Scientist: Our target is TusC, a sulfurtransferase complex subunit from Moraxellaceae, possibly shown as a single domain. The binder is a nanobody, and both chains are numbered sequentially.
Target sequence: MVKSILVIFSQGAGTGQTLLEALSATMVLATFGLNVKVCLLNEAISLLQAPIRSSTPDYQQPFKSAYAMLESFEFYDLLPIWVCQNQQAQLQHFSSSIEHELVDLDPALLSQFDQVLYW
Starting nanobody: EVQLVESGGGLVQPGGSLRLSCAASGRTSSILAYGWFRQAPGKGRELVASIFLRLRIIYYPDSVEGRFTISRDNAKRMVYLQMNSLRAEDTAVYYCAAVRYDGDEGLLFYWGQGTQVTVSS

Here is the predicted structure of the unmutated complex.
């Protein structure tokens, strides 16, 4: 019986509908009874970067939609989002309102979950 | 738009069994998960089973695990809840729910009308 799930995203905000579907599926898991923790690895930490409003109003890109979904995570008890400690330096250059926490993603931590989903 | 219609509720004795059905129509191909919820008088709605279609995960809370089974027939667009070893505390209105994601509005929940299950001797 699966009761707790670690969901790992490793790809950035590219134009993939697959990413938006995975983020929505993550919110559904939390809503329908599972204990869910989210971790961003590698290029996926770029999802924490707030979209920059340029001189062109209403500029919209796929990563902006992903950021809006991450902002919604507070309503689904999915925060803080985990980020690996070895990527701390990359995060210092981001402008983000999304709560996140640095962790050491080692085998002991992974073993605390009934299932690990890698997207 | 998704429409859900439940059936199969009724009166059953303790220890008995009942099978609930949920017929789904409309934009069912975009559904991410189905769930069964129940609401006893004076209580809030409580999840009793969920099925996550893309992930092939099924979840039950401890109160019904081992007694209730959720299943789905894709061809008939049906979701079922098999309830065995029923107890008085299982008495409630049972609701089928479905959820999909909309980028502008977030999670969109759809509910059936509910079907009454009464467990009484």
């Amino acid at each position: 019986m699966v009761k707790s799930i670690l969901v790992i995203f490793s790809q950035g905000a590219g134009t993939g509908q697959t990413l938006l579907e995975a983020l929505s599926a993550t919110m559904v898991l939390a809503t329908f009874g599972l204990n869910v923790k989210v971790c961003l690895l590698n290029e996926a930490i770029s999802l924490l970067q707030a979209p920059i409003r340029s001189s062109t109003p209403d500029y919209q890109q796929p990563f902006k939609s992903a950021y809006a979904m991450l902002e919604s995570f507070e309503f689904y008890d999915l925060l803080p989002i985990w980020v690996c400690q070895n990527q701390q330096a990359q995060l210092q250059h981001f402008s983000s309102s999304i709560e996140h926490e640095l962790v050491d993603l080692d085998p002991a931590l992974l073993s605390q979950f009934d299932q690990v989903l890698y997207w | 738009e998704v429409q859900l219609v439940e059936s199969g509720g009724g009166l059953v004795q303790p220890g008995g069994s009942l099978r609930l059905s949920c017929a789904a129509s409309g934009r069912t191909s975009s559904i991410l998960a189905y769930g069964w919820f129940r609401q006893a008088p004076g209580k809030g709605r409580e999840l009793v089973a969920s099925i996550f279609l893309r992930l092939r995960i099924i979840y039950y809370p401890d109160s019904v695990e081992g007694r209730f089974t959720i299943s789905r027939d894709n061809a008939k667009r049906m979701v079922y809840l098999q309830m065995n070893s029923l107890r008085a505390e299982d008495t409630a209105v049972y609701y089928c729910a479905a959820v999909r994601y909309d980028g502008d509005e977030g999670l969109l929940f759809y509910w059936g009308q509910g079907t009454q299950v009464t467990v009484s001797s």
How does the starting design sit?

Colleague: It lies over a mostly greasy patch of target helix, centred on Met27, Val28, Leu29 and Phe32. Binder Leu32 in CDR1, Phe52 and Leu55 in CDR2, and Leu107 and Phe109 in CDR3 all press into that area. At the edge, binder Asp62 forms a salt bridge with target Lys3, and binder Tyr59 rests against Lys3, Gly33 and Leu34. Bear in mind that the structures and the binding outcomes we discuss all come from a prediction model; none is a measurement, so real binding remains unknown.

Scientist: Start with Tyr59, at the end of CDR2. How is the Tyr59 to Pro variant predicted to fare against the target, compared with the parent sequence?

Colleague: It is predicted to fare better, so Pro59 is carried forward. The contacts don't clearly say why. Tyr59 touches Lys3, Gly33 and Leu34, whereas Pro59 has no lasting contact of its own. The whole pose shifts: binder Phe52 reaches target Ala25 and Leu107 reaches Thr31, while Ser50 loses its hydrogen bond to the backbone of Phe32.

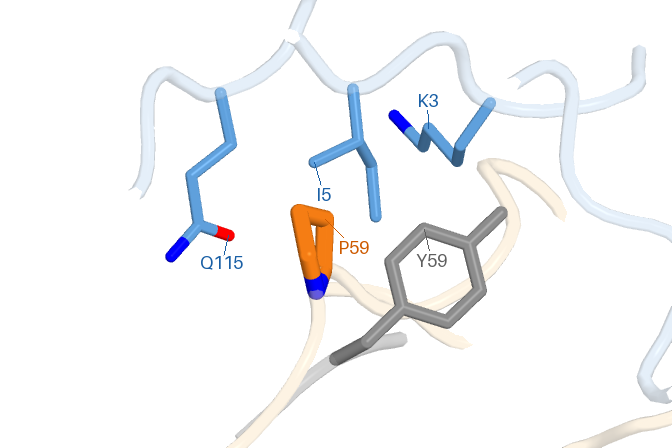
Tyr59 to Pro on the binder, old side chain in gray and new in orange, with target residues Lys3, Ile5 and Gln115 in blue. Each close-up shows one of several predicted models, with close polar atoms joined by dashes; the text follows the consensus of the predictions, so the two can differ.

Scientist: Now position 59 again, with an acid near that lysine. Is the Pro59 to Asp variant predicted to bind worse than the parent sequence?

Colleague: No, it is predicted to be about equivalent, and the parent keeps Pro59. Asp59 does pair with target Lys3 and touches Leu34, as opposite charges would suggest. But binder Asp62 and Glu65 both lose their own salt bridges to Lys3, so the new charge probably replaces existing pairings more than it adds to them.

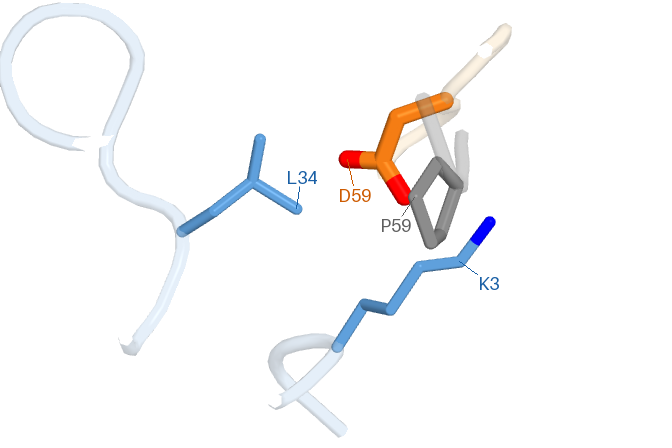
Pro59 to Asp on the binder, with target residues Lys3 and Leu34.

Scientist: Moving to CDR3, Leu107 sits against Met27, Val28, Thr31 and Tyr76 of the target. Is Leu107 to Phe tolerated without loss of predicted affinity?

Colleague: No, a large loss is predicted, and Leu107 stays. The model can't place the phenylalanine variant reliably, so there are no new contacts to read. A plausible inference is that the ring is too big for a spot that leucine already fills.

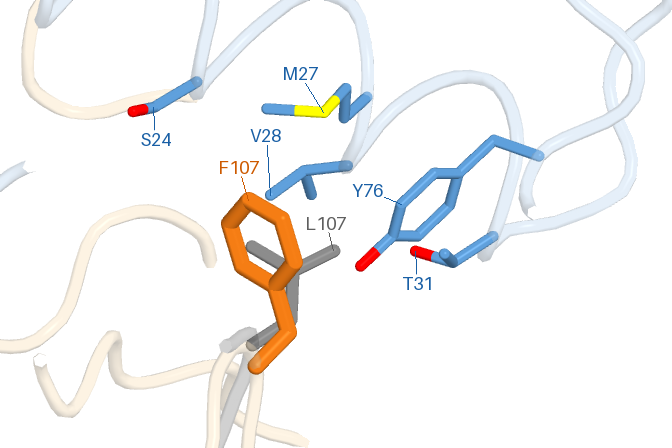
Leu107 to Phe on the binder, with target residues Ser24, Met27, Val28, Thr31 and Tyr76.

Scientist: Arg56, in CDR2, has no steady contact with the target. How is the Arg56 to Asn variant predicted to fare against the parent sequence?

Colleague: About equally, so Arg56 stays. Asn56 only grazes target Gln115 and Leu117. Nearby, binder Ile57 gains contact with Ile5 and Gln115, and Asp62 gains a hydrogen bond to the backbone of Met1, yet the prediction hardly moves. Since the arginine does little here, exchanging it probably costs little.

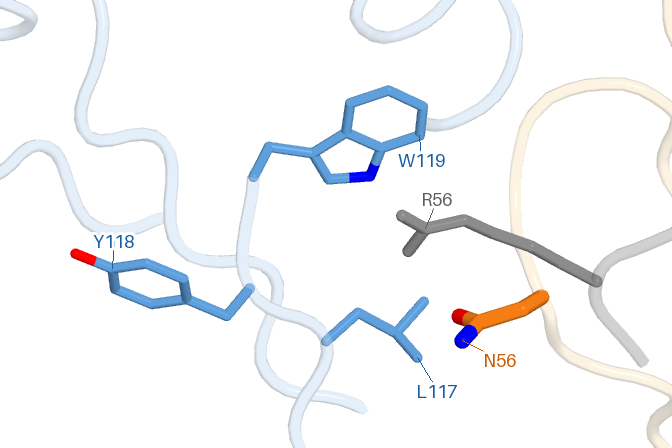
Arg56 to Asn on the binder, with target residues Leu117, Tyr118 and Trp119.

Scientist: Phe52 is in the middle of CDR2, against Ala25, Val28, Leu29 and Phe32. Is the Phe52 to Ile variant predicted to bind worse than the parent sequence?

Colleague: No, it is predicted to bind better, and Ile52 joins the parent. Isoleucine gives up Phe32 but keeps Ala25, Val28 and Leu29. Its neighbour, binder Leu53, now meets target Ala25 and Trp119. The smaller side chain may make room for that, while staying greasy enough for the helix.

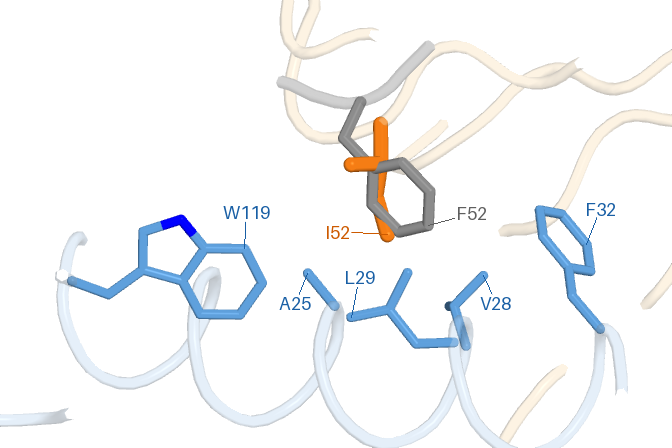
Phe52 to Ile on the binder, with target residues Ala25, Val28, Leu29, Phe32 and Trp119.

Scientist: Phe109, late in CDR3, lies on target Thr31 and Phe32. Is Phe109 to Tyr tolerated without loss of predicted affinity?

Colleague: Yes, and predicted affinity improves, so Tyr109 is carried forward. Tyrosine keeps both contacts and adds a hydrogen bond to Thr31. The likely benefit is an aromatic ring that also offers a polar group to a polar neighbour.

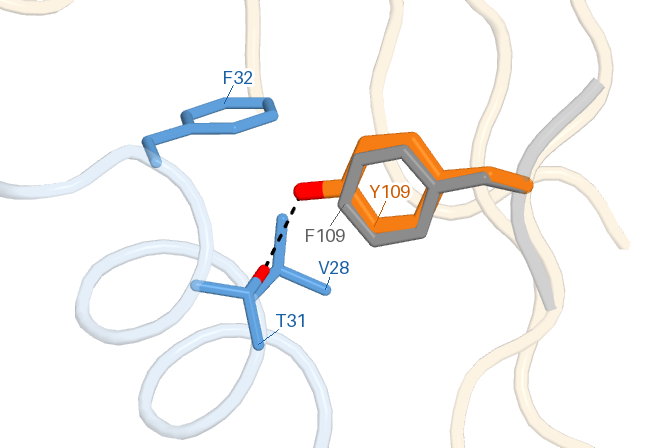
Phe109 to Tyr on the binder, with target residues Val28, Thr31 and Phe32.

Scientist: Next, CDR1, where Leu32 rests on target Ser24. How is the Leu32 to Asp variant predicted to fare against the parent sequence?

Colleague: Far worse, so Leu32 stays. Asp32 forms a hydrogen bond to Ser24, but the pose shifts, and binder Leu53 loses both Ala25 and Trp119. My inference is that one hydrogen bond doesn't repay the cost of putting a charge in greasy surroundings.

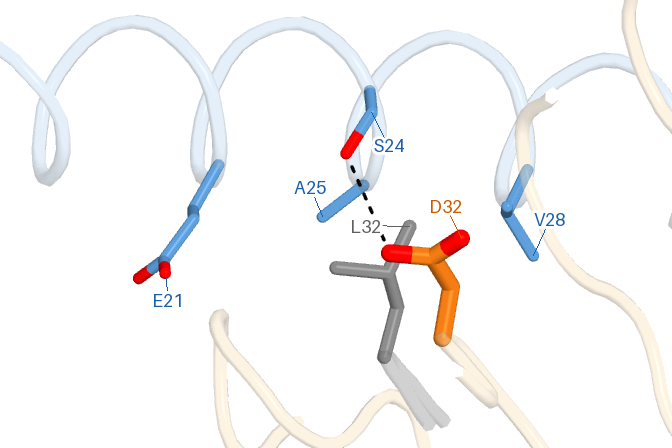
Leu32 to Asp on the binder, with target residues Glu21, Ser24, Ala25 and Val28.

Scientist: Back to 109, this time with a greasy side chain that has no ring. Is the Tyr109 to Ile variant predicted to bind worse than the parent sequence?

Colleague: Yes, far worse, and Tyr109 stays. Isoleucine loses the hydrogen bond to Thr31 and only brushes Thr31 and Phe32. Binder Tyr101 also loses Met27, and Leu107 loses Thr31. Since phenylalanine was workable here, the missing aromatic ring probably matters as well as the missing polar group.

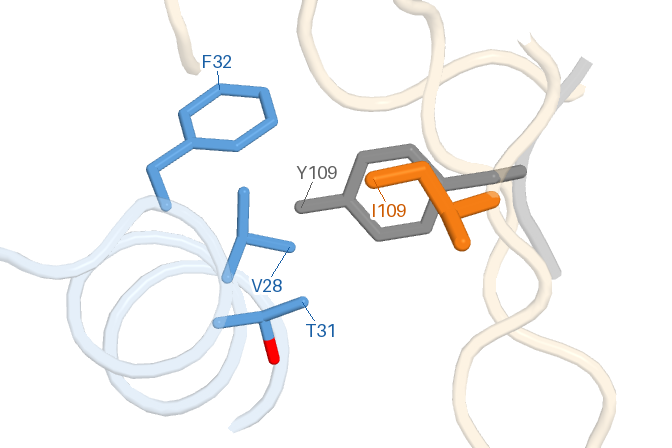
Tyr109 to Ile on the binder, with target residues Val28, Thr31 and Phe32.

Scientist: And 107 with a slightly smaller side chain? Is Leu107 to Val tolerated without loss of predicted affinity?

Colleague: Yes, with an improvement predicted, so Val107 enters the parent. Valine still touches Met27, Val28, Thr31 and Tyr76, and its backbone now hydrogen-bonds to Tyr76. Some contacts vanish elsewhere: binder Ala33 and Val99 both leave Phe32, and Tyr101 leaves Met69. The compact side chain seems to suit this spot.

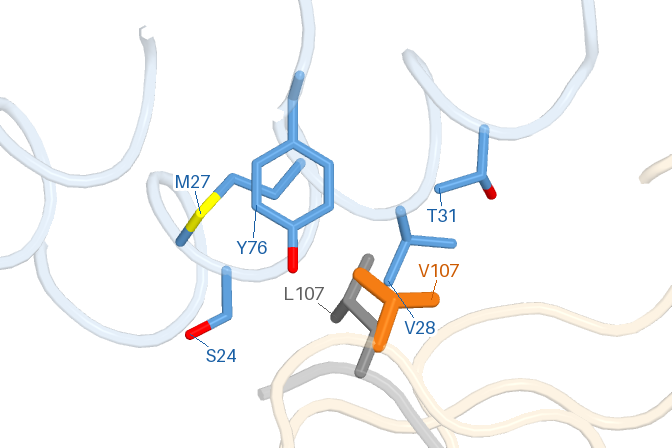
Leu107 to Val on the binder, with target residues Ser24, Met27, Val28, Thr31 and Tyr76.

Scientist: With Val107 in place, the parent differs from the one that first received an acid at 32. How is Leu32 to Asp predicted to fare now?

Colleague: Worse than the parent sequence, so Leu32 stays again. Asp32 hydrogen-bonds to Ser24 and even touches Ala25 and Val28, yet binder Leu53 again loses Ala25 and Trp119, and Ile58 loses Leu29. A charge still looks like a poor match for this largely nonpolar patch.

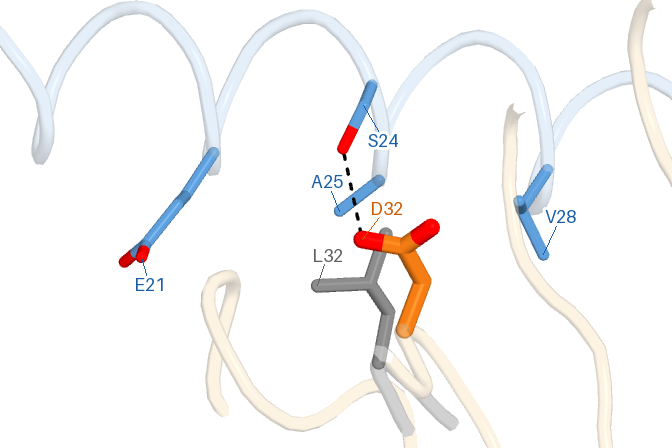
Leu32 to Asp on the binder carrying Val107, with target residues Glu21, Ser24, Ala25 and Val28.

Scientist: Leu53 itself, in CDR2, touches Ala25 and Trp119. Is the Leu53 to Asp variant predicted to bind worse than the parent sequence?

Colleague: Yes, it is predicted to be worse, and Leu53 stays. Asp53 loses Ala25 and makes only marginal contact with Trp119. A small charged group is probably a weak substitute for a greasy one against those two residues.

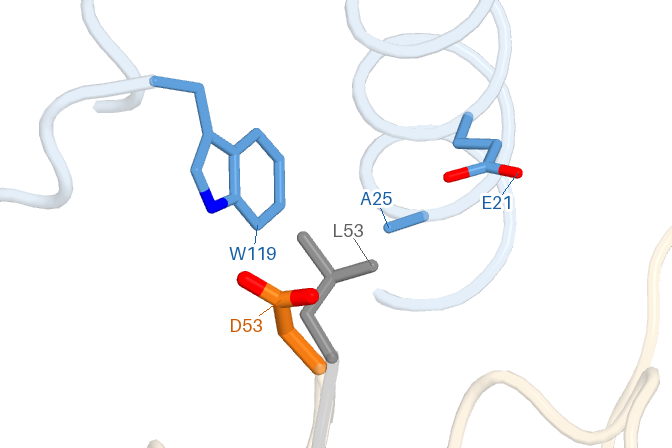
Leu53 to Asp on the binder, with target residues Glu21, Ala25 and Trp119.

Scientist: Try the large ring at 107 in the current parent. Is Val107 to Phe tolerated without loss of predicted affinity?

Colleague: No, the predicted loss is large, and Val107 stays. Phe107 touches Ser24, Met27, Val28 and Tyr76, but it loses Thr31 and the backbone hydrogen bond to Tyr76. As with the earlier phenylalanine, size is the likely problem, since leucine and valine are both accommodated.

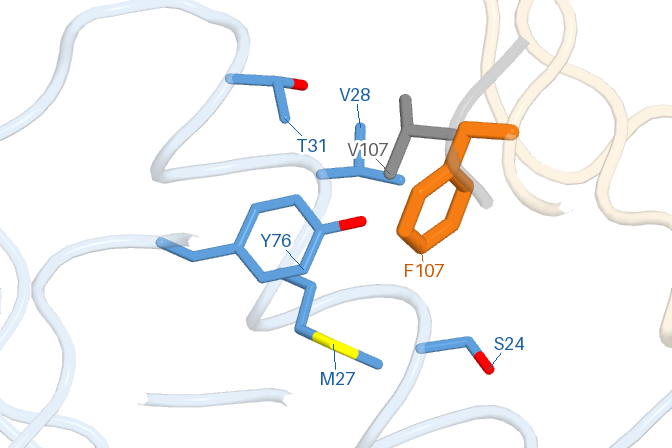
Val107 to Phe on the binder, with target residues Ser24, Met27, Val28, Thr31 and Tyr76.

Scientist: What about an uncharged swap at 32? How is the Leu32 to Met variant predicted to fare against the parent sequence?

Colleague: About equally, so Leu32 stays. Met32 keeps Ser24 and adds Ala25 and Val28, while framework Phe37 of the binder loses Phe32. One greasy side chain replaces another, which probably explains why so little changes.

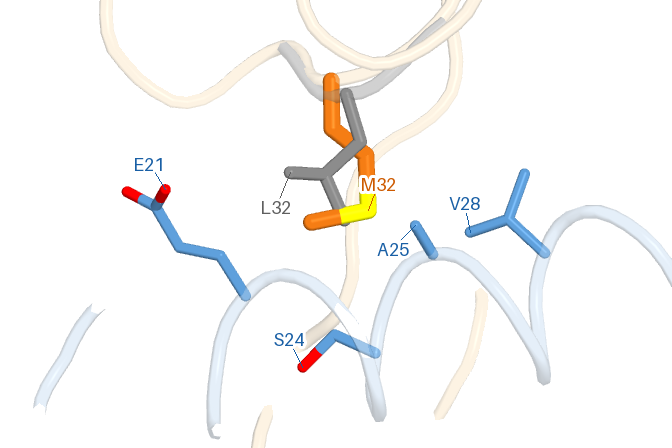
Leu32 to Met on the binder, with target residues Glu21, Ser24, Ala25 and Val28.

Scientist: Return to 53 with something much larger. Is the Leu53 to Trp variant predicted to bind worse than the parent sequence?

Colleague: No, it is predicted to bind better, and Trp53 is carried forward. Leucine touches only Ala25 and Trp119; tryptophan keeps both, adds Thr18, Glu21 and Ala22, and hydrogen-bonds to Glu21. A broad aromatic side chain that can also hydrogen-bond seems to suit this mixed surface.

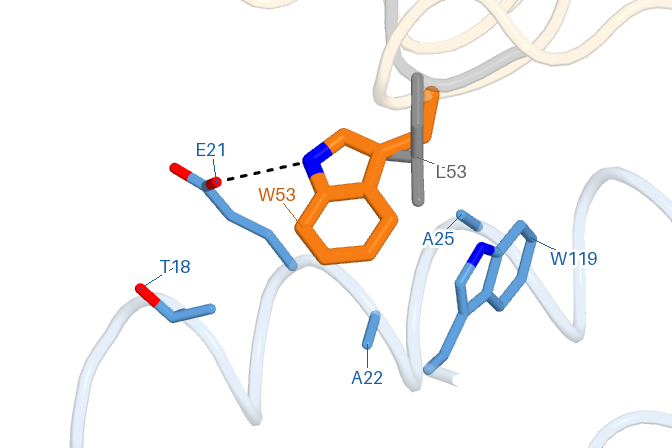
Leu53 to Trp on the binder, with target residues Thr18, Glu21, Ala22, Ala25 and Trp119.

Scientist: Tyr101, in CDR3, sits against Ser24 and Met27. Is Tyr101 to Phe tolerated without loss of predicted affinity?

Colleague: Yes, predicted affinity is about unchanged, and the parent keeps Tyr101. Phe101 touches the same two target residues. The tyrosine's hydroxyl makes no recorded hydrogen bond to the target, so losing it probably matters little.

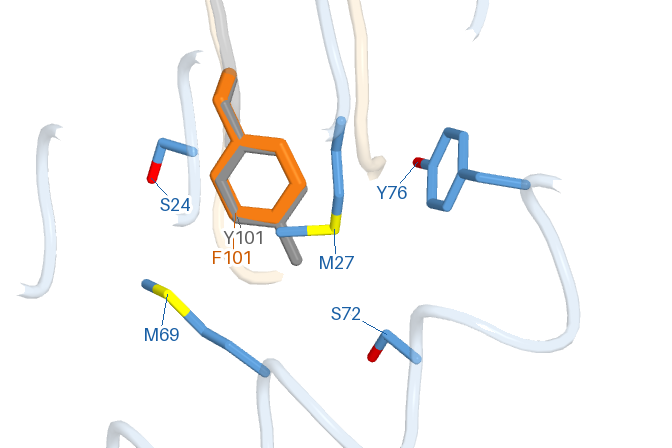
Tyr101 to Phe on the binder, with target residues Ser24, Met27, Met69, Ser72 and Tyr76.

Scientist: Gly106, also in CDR3, only grazes target Tyr76. How is the Gly106 to Tyr variant predicted to fare against the parent sequence?

Colleague: About equally, so Gly106 stays. Despite its size, Tyr106 also only grazes Tyr76. Binder Asp104 gains a salt bridge and a backbone hydrogen bond to target Lys64, and the backbone of Glu105 bonds to Tyr76. The contacts don't explain why these gains bring no predicted benefit.

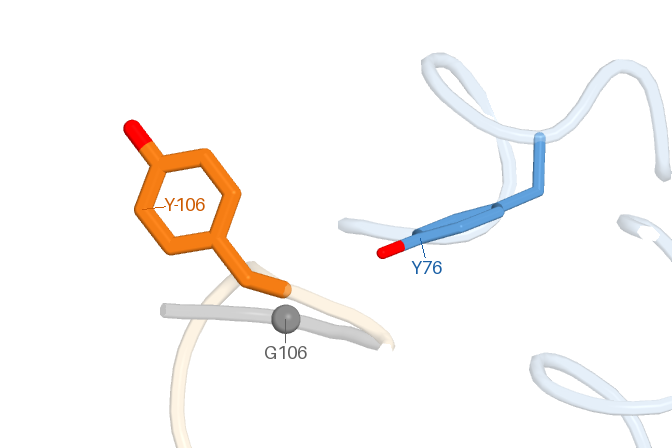
Gly106 to Tyr on the binder, with target residue Tyr76.

Scientist: Ala33, in CDR1, lightly touches Val28 and Phe32. Is the Ala33 to Tyr variant predicted to bind worse than the parent sequence?

Colleague: Yes, far worse, and Ala33 stays. Tyr33 makes fuller contact with Val28 and Phe32, but binder Leu32 loses Val28, Trp53 loses Ala25, and Ile58 loses Phe32. The bulky side chain probably disturbs neighbours that were already well placed.

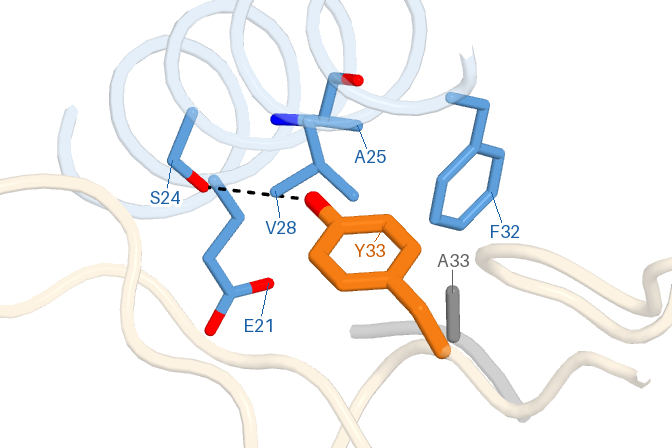
Ala33 to Tyr on the binder, with target residues Glu21, Ser24, Ala25, Val28 and Phe32.

Scientist: And 101 with a greasy side chain but no ring? Is Tyr101 to Leu tolerated without loss of predicted affinity?

Colleague: No, a loss is predicted, and Tyr101 stays. Leu101 still touches Ser24 and Met27, though binder Ile58 loses Phe32. Because phenylalanine holds level here, the aromatic ring is probably what leucine lacks.

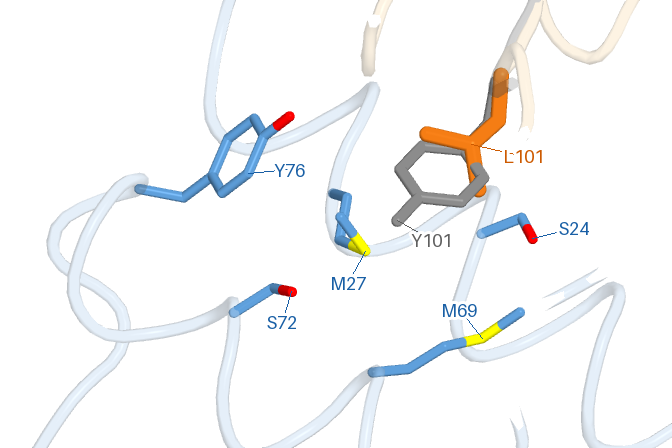
Tyr101 to Leu on the binder, with target residues Ser24, Met27, Met69, Ser72 and Tyr76.

Scientist: Where does that leave the best design?

Colleague: It is the parent with five changes from the start: Tyr59 to Pro, Phe52 to Ile, Phe109 to Tyr, Leu107 to Val and Leu53 to Trp. Together they are predicted to bind far better than the starting design.
Final nanobody: EVQLVESGGGLVQPGGSLRLSCAASGRTSSILAYGWFRQAPGKGRELVASIIWRLRIIPYPDSVEGRFTISRDNAKRMVYLQMNSLRAEDTAVYYCAAVRYDGDEGVLYYWGQGTQVTVSS

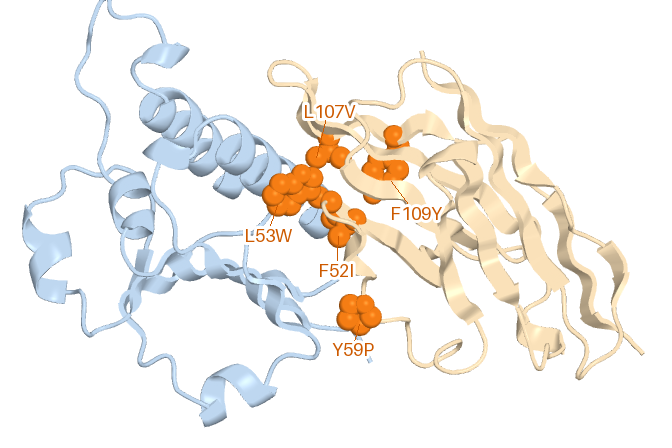
The whole final complex, target in pale blue and binder in pale orange, with the side chains that differ from the start as orange spheres.

Scientist: So what does this target want from a binder?

Colleague: The predictions favor a greasy, closely fitted surface over the helix, with polar groups only where they find a partner. At 32, leucine or methionine serves, while aspartate is disfavored in both parents tried. At 52, isoleucine is preferred to phenylalanine. At 53, tryptophan is favored, reaching from Ala25 to Glu21 and Trp119, and aspartate is disfavored.

In CDR3, 107 calls for a compact greasy side chain, valine ahead of leucine, and phenylalanine should be avoided. Position 109 favors tyrosine, which pairs with Thr31; phenylalanine is second and isoleucine far behind. Position 101 wants an aromatic ring, with or without the hydroxyl. Keep 33 small, as tyrosine there is strongly disfavored.

At the edge, Asp62 and Glu65 already serve Lys3, so another acid at 59 adds nothing predicted. Proline is favored over tyrosine there, though the reason is unclear. Positions 56 and 106 look permissive to the one swap tried at each. The broader lesson is that a new contact is not enough: it has to fit without costing the neighbours theirs.